Scientist: The target is a DUF4143 domain-containing protein, with this sequence: MSSSRPLQNTPQAFASQLREGHFNELRVALHLMLQGCLVRISFSDGRYDIEARTPRGRVWHVEVKWDKRAAESGRLYFEVENTRQRKPSGIMATSADLWCHVLGGGEQALLARVPRLREFLVRGGFRSVHTGGADSNSRGLLVPRERLDVPGFRWIRLPTVQDYFGEIFRRGSGGTQNGSR

The starting minibinder is: MTLDEALAFLAEAYAGIPVTREVEELPAPSPNQQVVRVTYRHRETGRRVIFILRFRRATPDEEFQLVEMEMEVRD

All structures and outcomes here are computed predictions, with nothing measured in a lab.

Is the binder's E12L variant predicted to bind more strongly?

Colleague: No, it is predicted to bind about as well, so the start remains the reference. E12, in the binder's first helix, forms a salt bridge with target R19, whereas leucine rests against target P11. New contacts, from binder A15 to target Q162 and binder M69 to target F43, may offset the lost bridge.

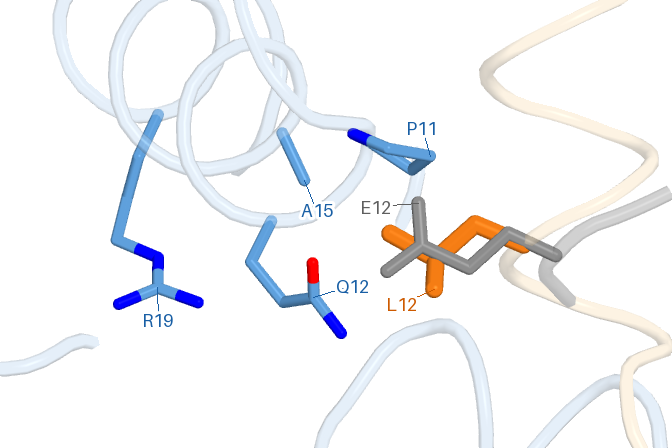
E12L near target P11 and R19, with the old side chain gray, the new one orange and target residues blue. In every panel, a dashed line is a polar contact in that particular model; some don't hold up in repeat predictions, and the text doesn't count them.

Scientist: Suppose someone swaps in E68Y. Would that be an upgrade for predicted binding?

Colleague: No, a large downgrade. On the binder's fourth strand, E68 lies against target R40 and forms a salt bridge with it. Tyrosine touches target R40 and S42 but is uncharged, which suggests that the charge pairing matters more than extra surface.

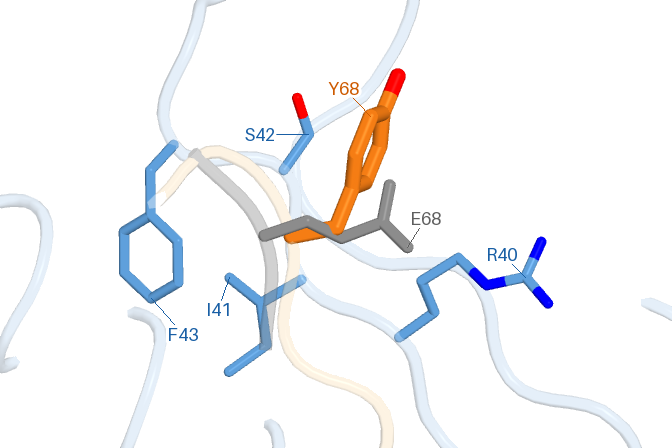
E68Y beside target R40 and S42.

Scientist: Is A8F predicted to improve on the reference?

Colleague: No, it is a step backward. Neither alanine nor phenylalanine at this first-helix position touches the target consistently. Binder R47 even gains a hydrogen bond to the backbone of target F169, so the contacts don't explain the decline.

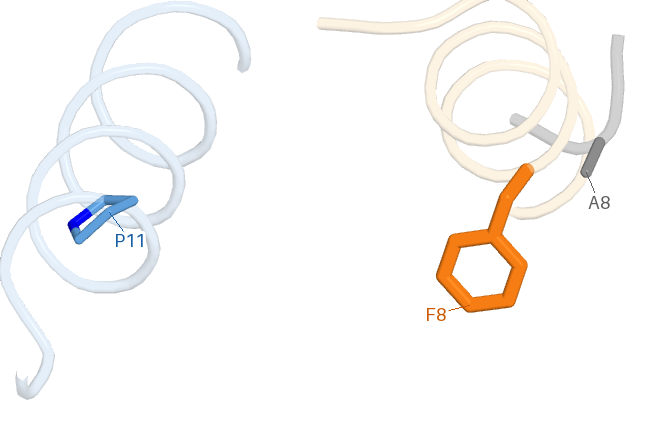
A8F with target P11.

Scientist: Is the E70W candidate expected to be a stronger binder?

Colleague: No, a weaker one. E70, on the fourth strand, sits against target L38, and tryptophan reaches target R40 as well. Removing a negative charge near that arginine may cost more than the large ring gains.

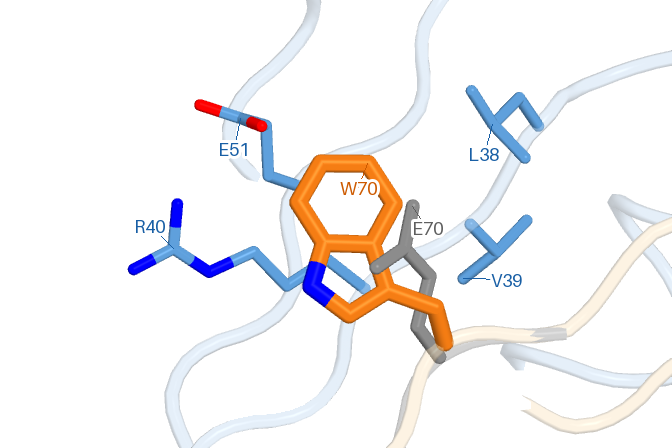
E70W near target L38 and R40.

Scientist: Would swapping in M71R upgrade the modelled binding?

Colleague: No, it is a severe downgrade. M71, also on the fourth strand, nestles among target L26, M33 and I41, while its backbone hydrogen-bonds to that of target V39. With arginine, the binder cannot be placed reliably. This greasy patch probably cannot accommodate a buried charge.

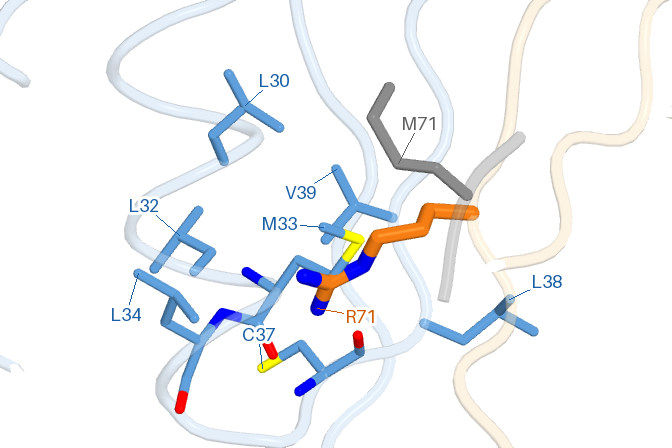
M71R laid onto the earlier design's pose, near target L30, M33 and V39.

Scientist: Does A13L come out ahead of the reference?

Colleague: No, it is predicted to fall behind. A13, in the first helix, touches target F165. Leucine keeps that contact and adds target V161. A small side chain may let the helix sit more comfortably, though the contacts alone don't show why.

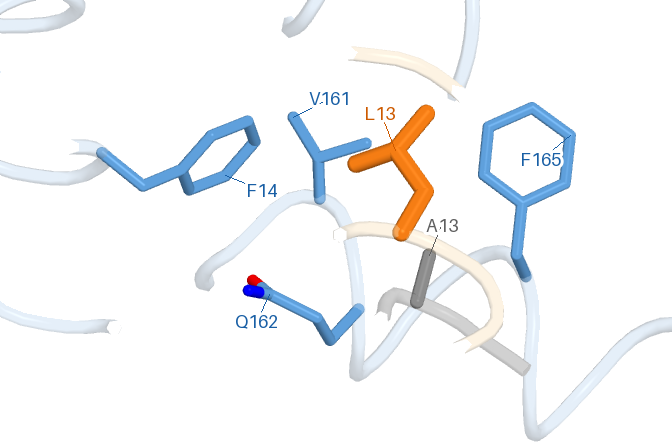
A13L beside target V161 and F165.

Scientist: Does M69R make a stronger binder in the predictions?

Colleague: No, a much weaker one. M69 pairs the fourth strand's backbone with target I41. Arginine preserves that hydrogen bond and leans on target I41 and F43. Despite new contacts elsewhere with target H22 and F23, binder M71 loses touch with target I41. A charge beside these hydrophobic residues is a plausible cause.

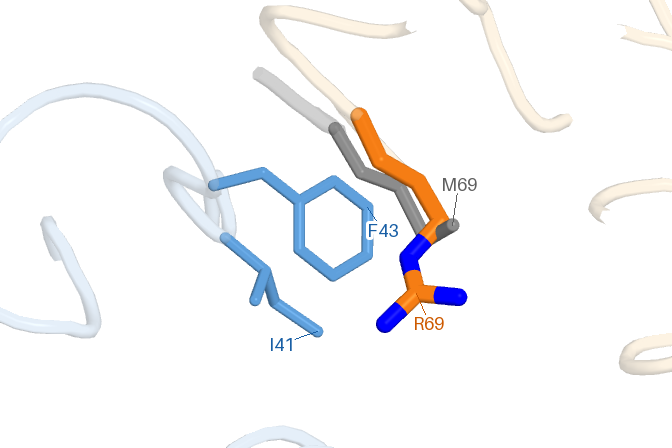
M69R with target I41 and F43.

Scientist: Suppose V49I goes in. Is that an upgrade?

Colleague: Yes, a predicted upgrade, and this candidate becomes the reference. On the third strand, valine touches target F169, while isoleucine meets target M33, Y164 and F165. Binder F9, I17 and M69 also pick up target H22, F165 and F43, respectively. One extra carbon seems to improve the fit across this largely hydrophobic surface.

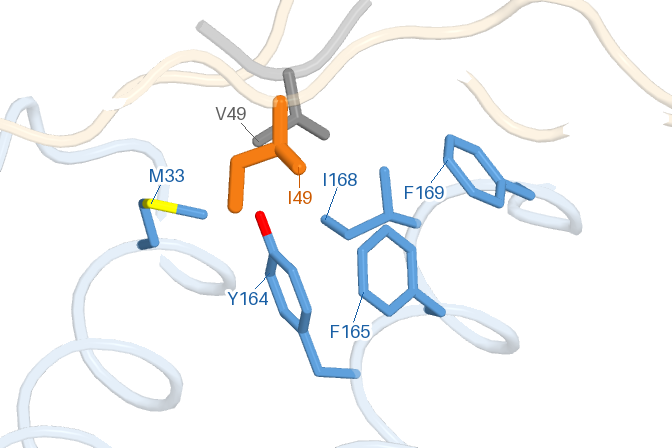
V49I among target M33, Y164, F165 and F169.

Scientist: Is E12K predicted to be an improvement on that reference?

Colleague: No, roughly equal, so glutamate stays. Lysine gives up the salt bridge to target R19, but touches target F23 and makes a backbone hydrogen bond with target Q162. Together with E12L, this suggests that the bridge is dispensable.

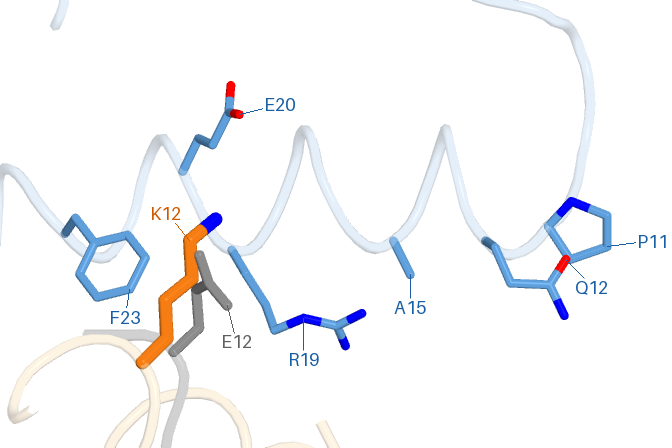
E12K near target R19 and F23.

Scientist: Is the M1H variant expected to bind more tightly?

Colleague: No, far more weakly. The binder's N-terminal methionine lies against target L18, H22 and F43. Histidine retains F43 and finds target F14, but loses the others. Its rigid, more polar ring probably fills this site less well than a flexible nonpolar chain.

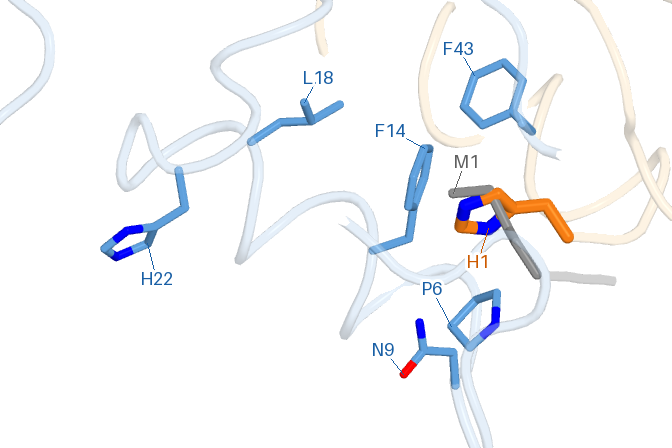
M1H among target F14, L18, H22 and F43.

Scientist: Would the F9M mutation be an upgrade?

Colleague: No, a predicted downgrade. From the first helix, F9 presses against target H22, F23 and L26, whereas methionine makes no lasting contact. The broad aromatic ring appears to supply something that hydrophobicity alone does not.

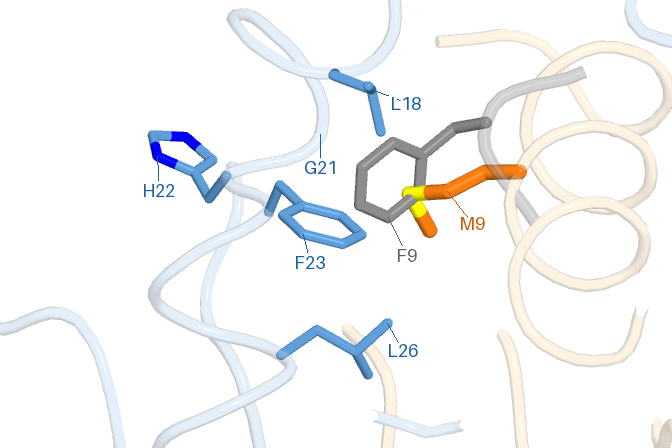
F9M beside target H22, F23 and L26.

Scientist: Do the predictions put V67Y above the reference?

Colleague: No, about level, and valine stays. Both residues make the fourth strand's backbone hydrogen bond to target F43. Tyrosine loses valine's contact with target S44, and binder V73 leaves target I168, with little effect. The backbone may be what counts here.

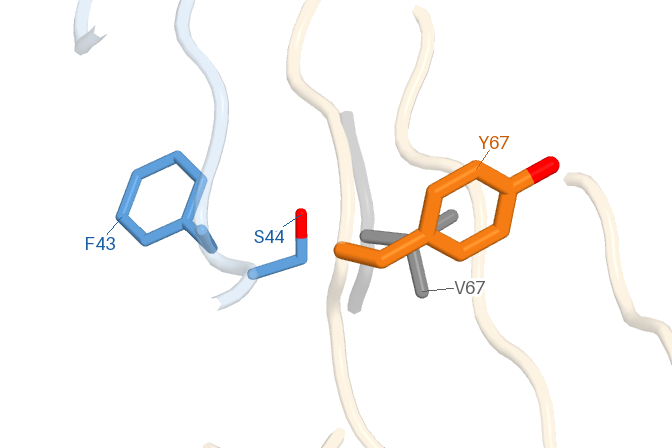
V67Y with target F43 and S44.

Scientist: Is L66I a stronger binder, as modelled?

Colleague: No, it is predicted to bind about as well, so leucine is kept. Either isomer rests on target F43 from the fourth strand, so the position of the branch seems unimportant here.

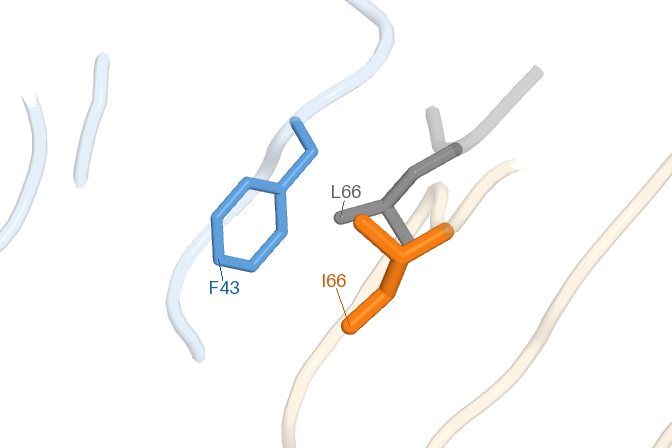
L66I beside target F43.

Scientist: Suppose someone introduces Y14R. Would predicted binding benefit?

Colleague: No, it would suffer. Both tyrosine and arginine reach target F165 from the first helix, and binder I49 gains target I168 in the variant. The likely drawback is a positive charge beside a nonpolar surface.

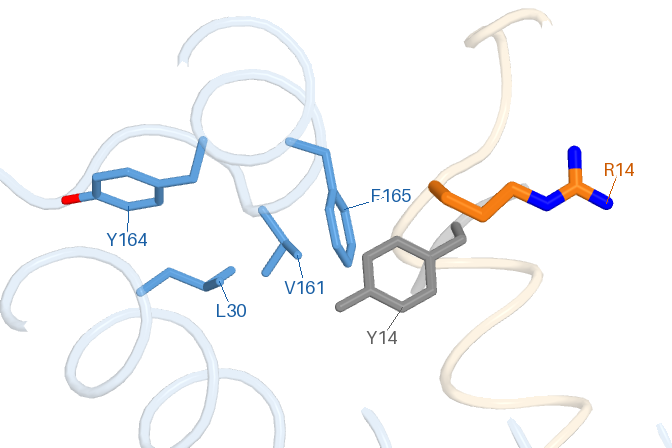
Y14R near target V161, Y164 and F165.

Scientist: Is F9S expected to improve on the reference?

Colleague: No, it is a big step backward. Where phenylalanine engages target H22, F23 and L26, serine only grazes target A15, L18 and R19. The binder moves, and its I49 comes away from target F165. Being both small and polar may explain why serine fares even worse than methionine.

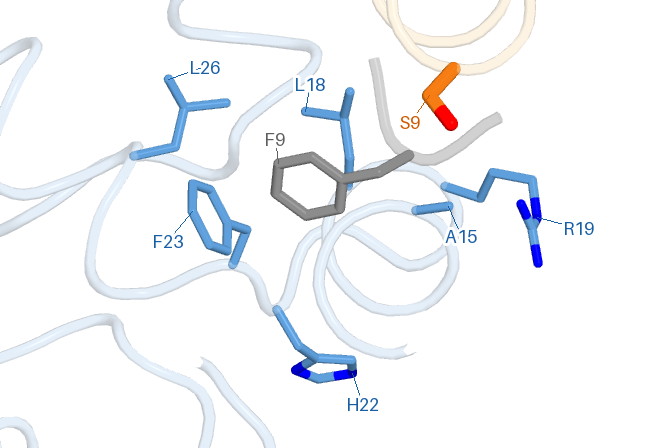
F9S with target A15, L18, R19, H22, F23 and L26.

Scientist: Is the Y14M candidate predicted to be a stronger binder?

Colleague: Yes, stronger, and it joins V49I in the reference. Methionine keeps tyrosine's contact with target F165 and adds F169. Binder R47 gains hydrogen bonds to the backbone of target F169 and R170, and binder I49 reaches target I168. A flexible, uncharged chain may fit these rings better than tyrosine or arginine does.

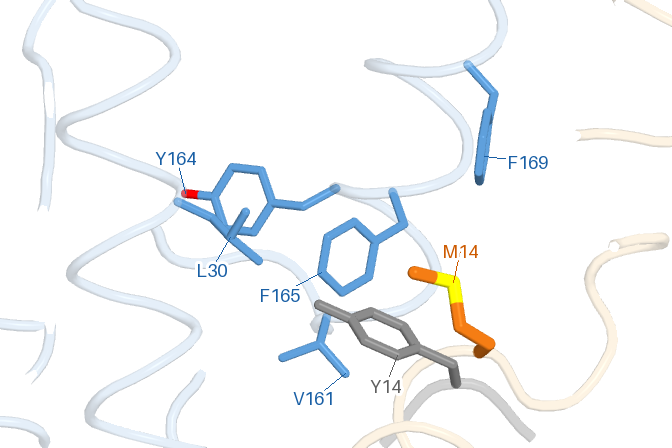
Y14M near target F165 and F169.

Scientist: Would swapping in I49L be an upgrade for computed binding?

Colleague: No, a large downgrade. Isoleucine touches target F165, I168 and F169, and leucine keeps only the phenylalanines. That small change hardly explains so large a drop, but valine and isoleucine both branch next to the backbone, which suits a strand and may set the packing.

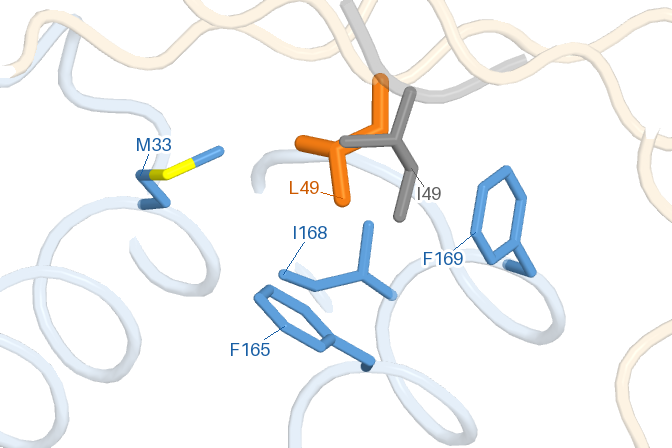
I49L among target F165, I168 and F169.

Scientist: Which design is best overall?

Colleague: Y14M/V49I, which is predicted to be far better than the start and has a confidently modelled interface: MTLDEALAFLAEAMAGIPVTREVEELPAPSPNQQVVRVTYRHRETGRRIIFILRFRRATPDEEFQLVEMEMEVRD

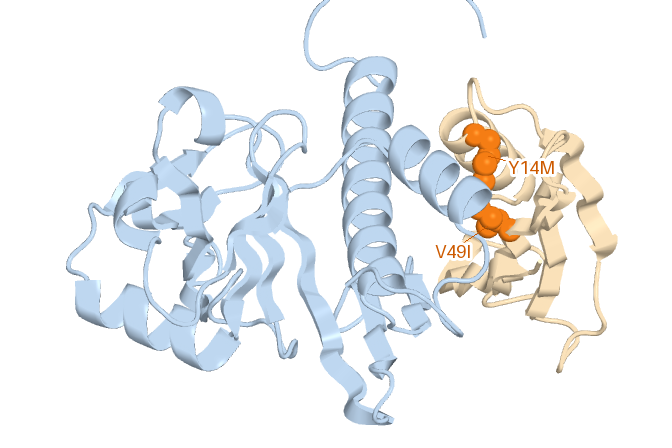
The final complex, with the target pale blue, the binder pale orange and the Y14M/V49I side chains as orange spheres.

Scientist: What does this target want from a binder?

Colleague: The predictions favor closely fitted hydrophobic side chains against target F165, I168 and F169: methionine at binder position 14, isoleucine at 49 and a small alanine at 13, with binder R47 hydrogen-bonding to the nearby target backbone. They also favor the binder's aromatic F9 against target H22, F23 and L26, its M1 against target H22 and F43, and its M71 in the patch around target L26 and M33.

The binder's fourth strand pairs with the backbone of target I41 and F43, and does best with glutamates at 68 and 70, both of which form salt bridges with target R40 in the final model. Binder positions 12, 66 and 67 tolerate the mutations tried.

The predictions disfavor arginine at binder positions 14, 69 and 71, histidine at 1, losing the ring at 9, and aromatics in place of those glutamates. Added bulk at 8 or 13 also fares poorly, and at 49 even leucine is a poor substitute for isoleucine.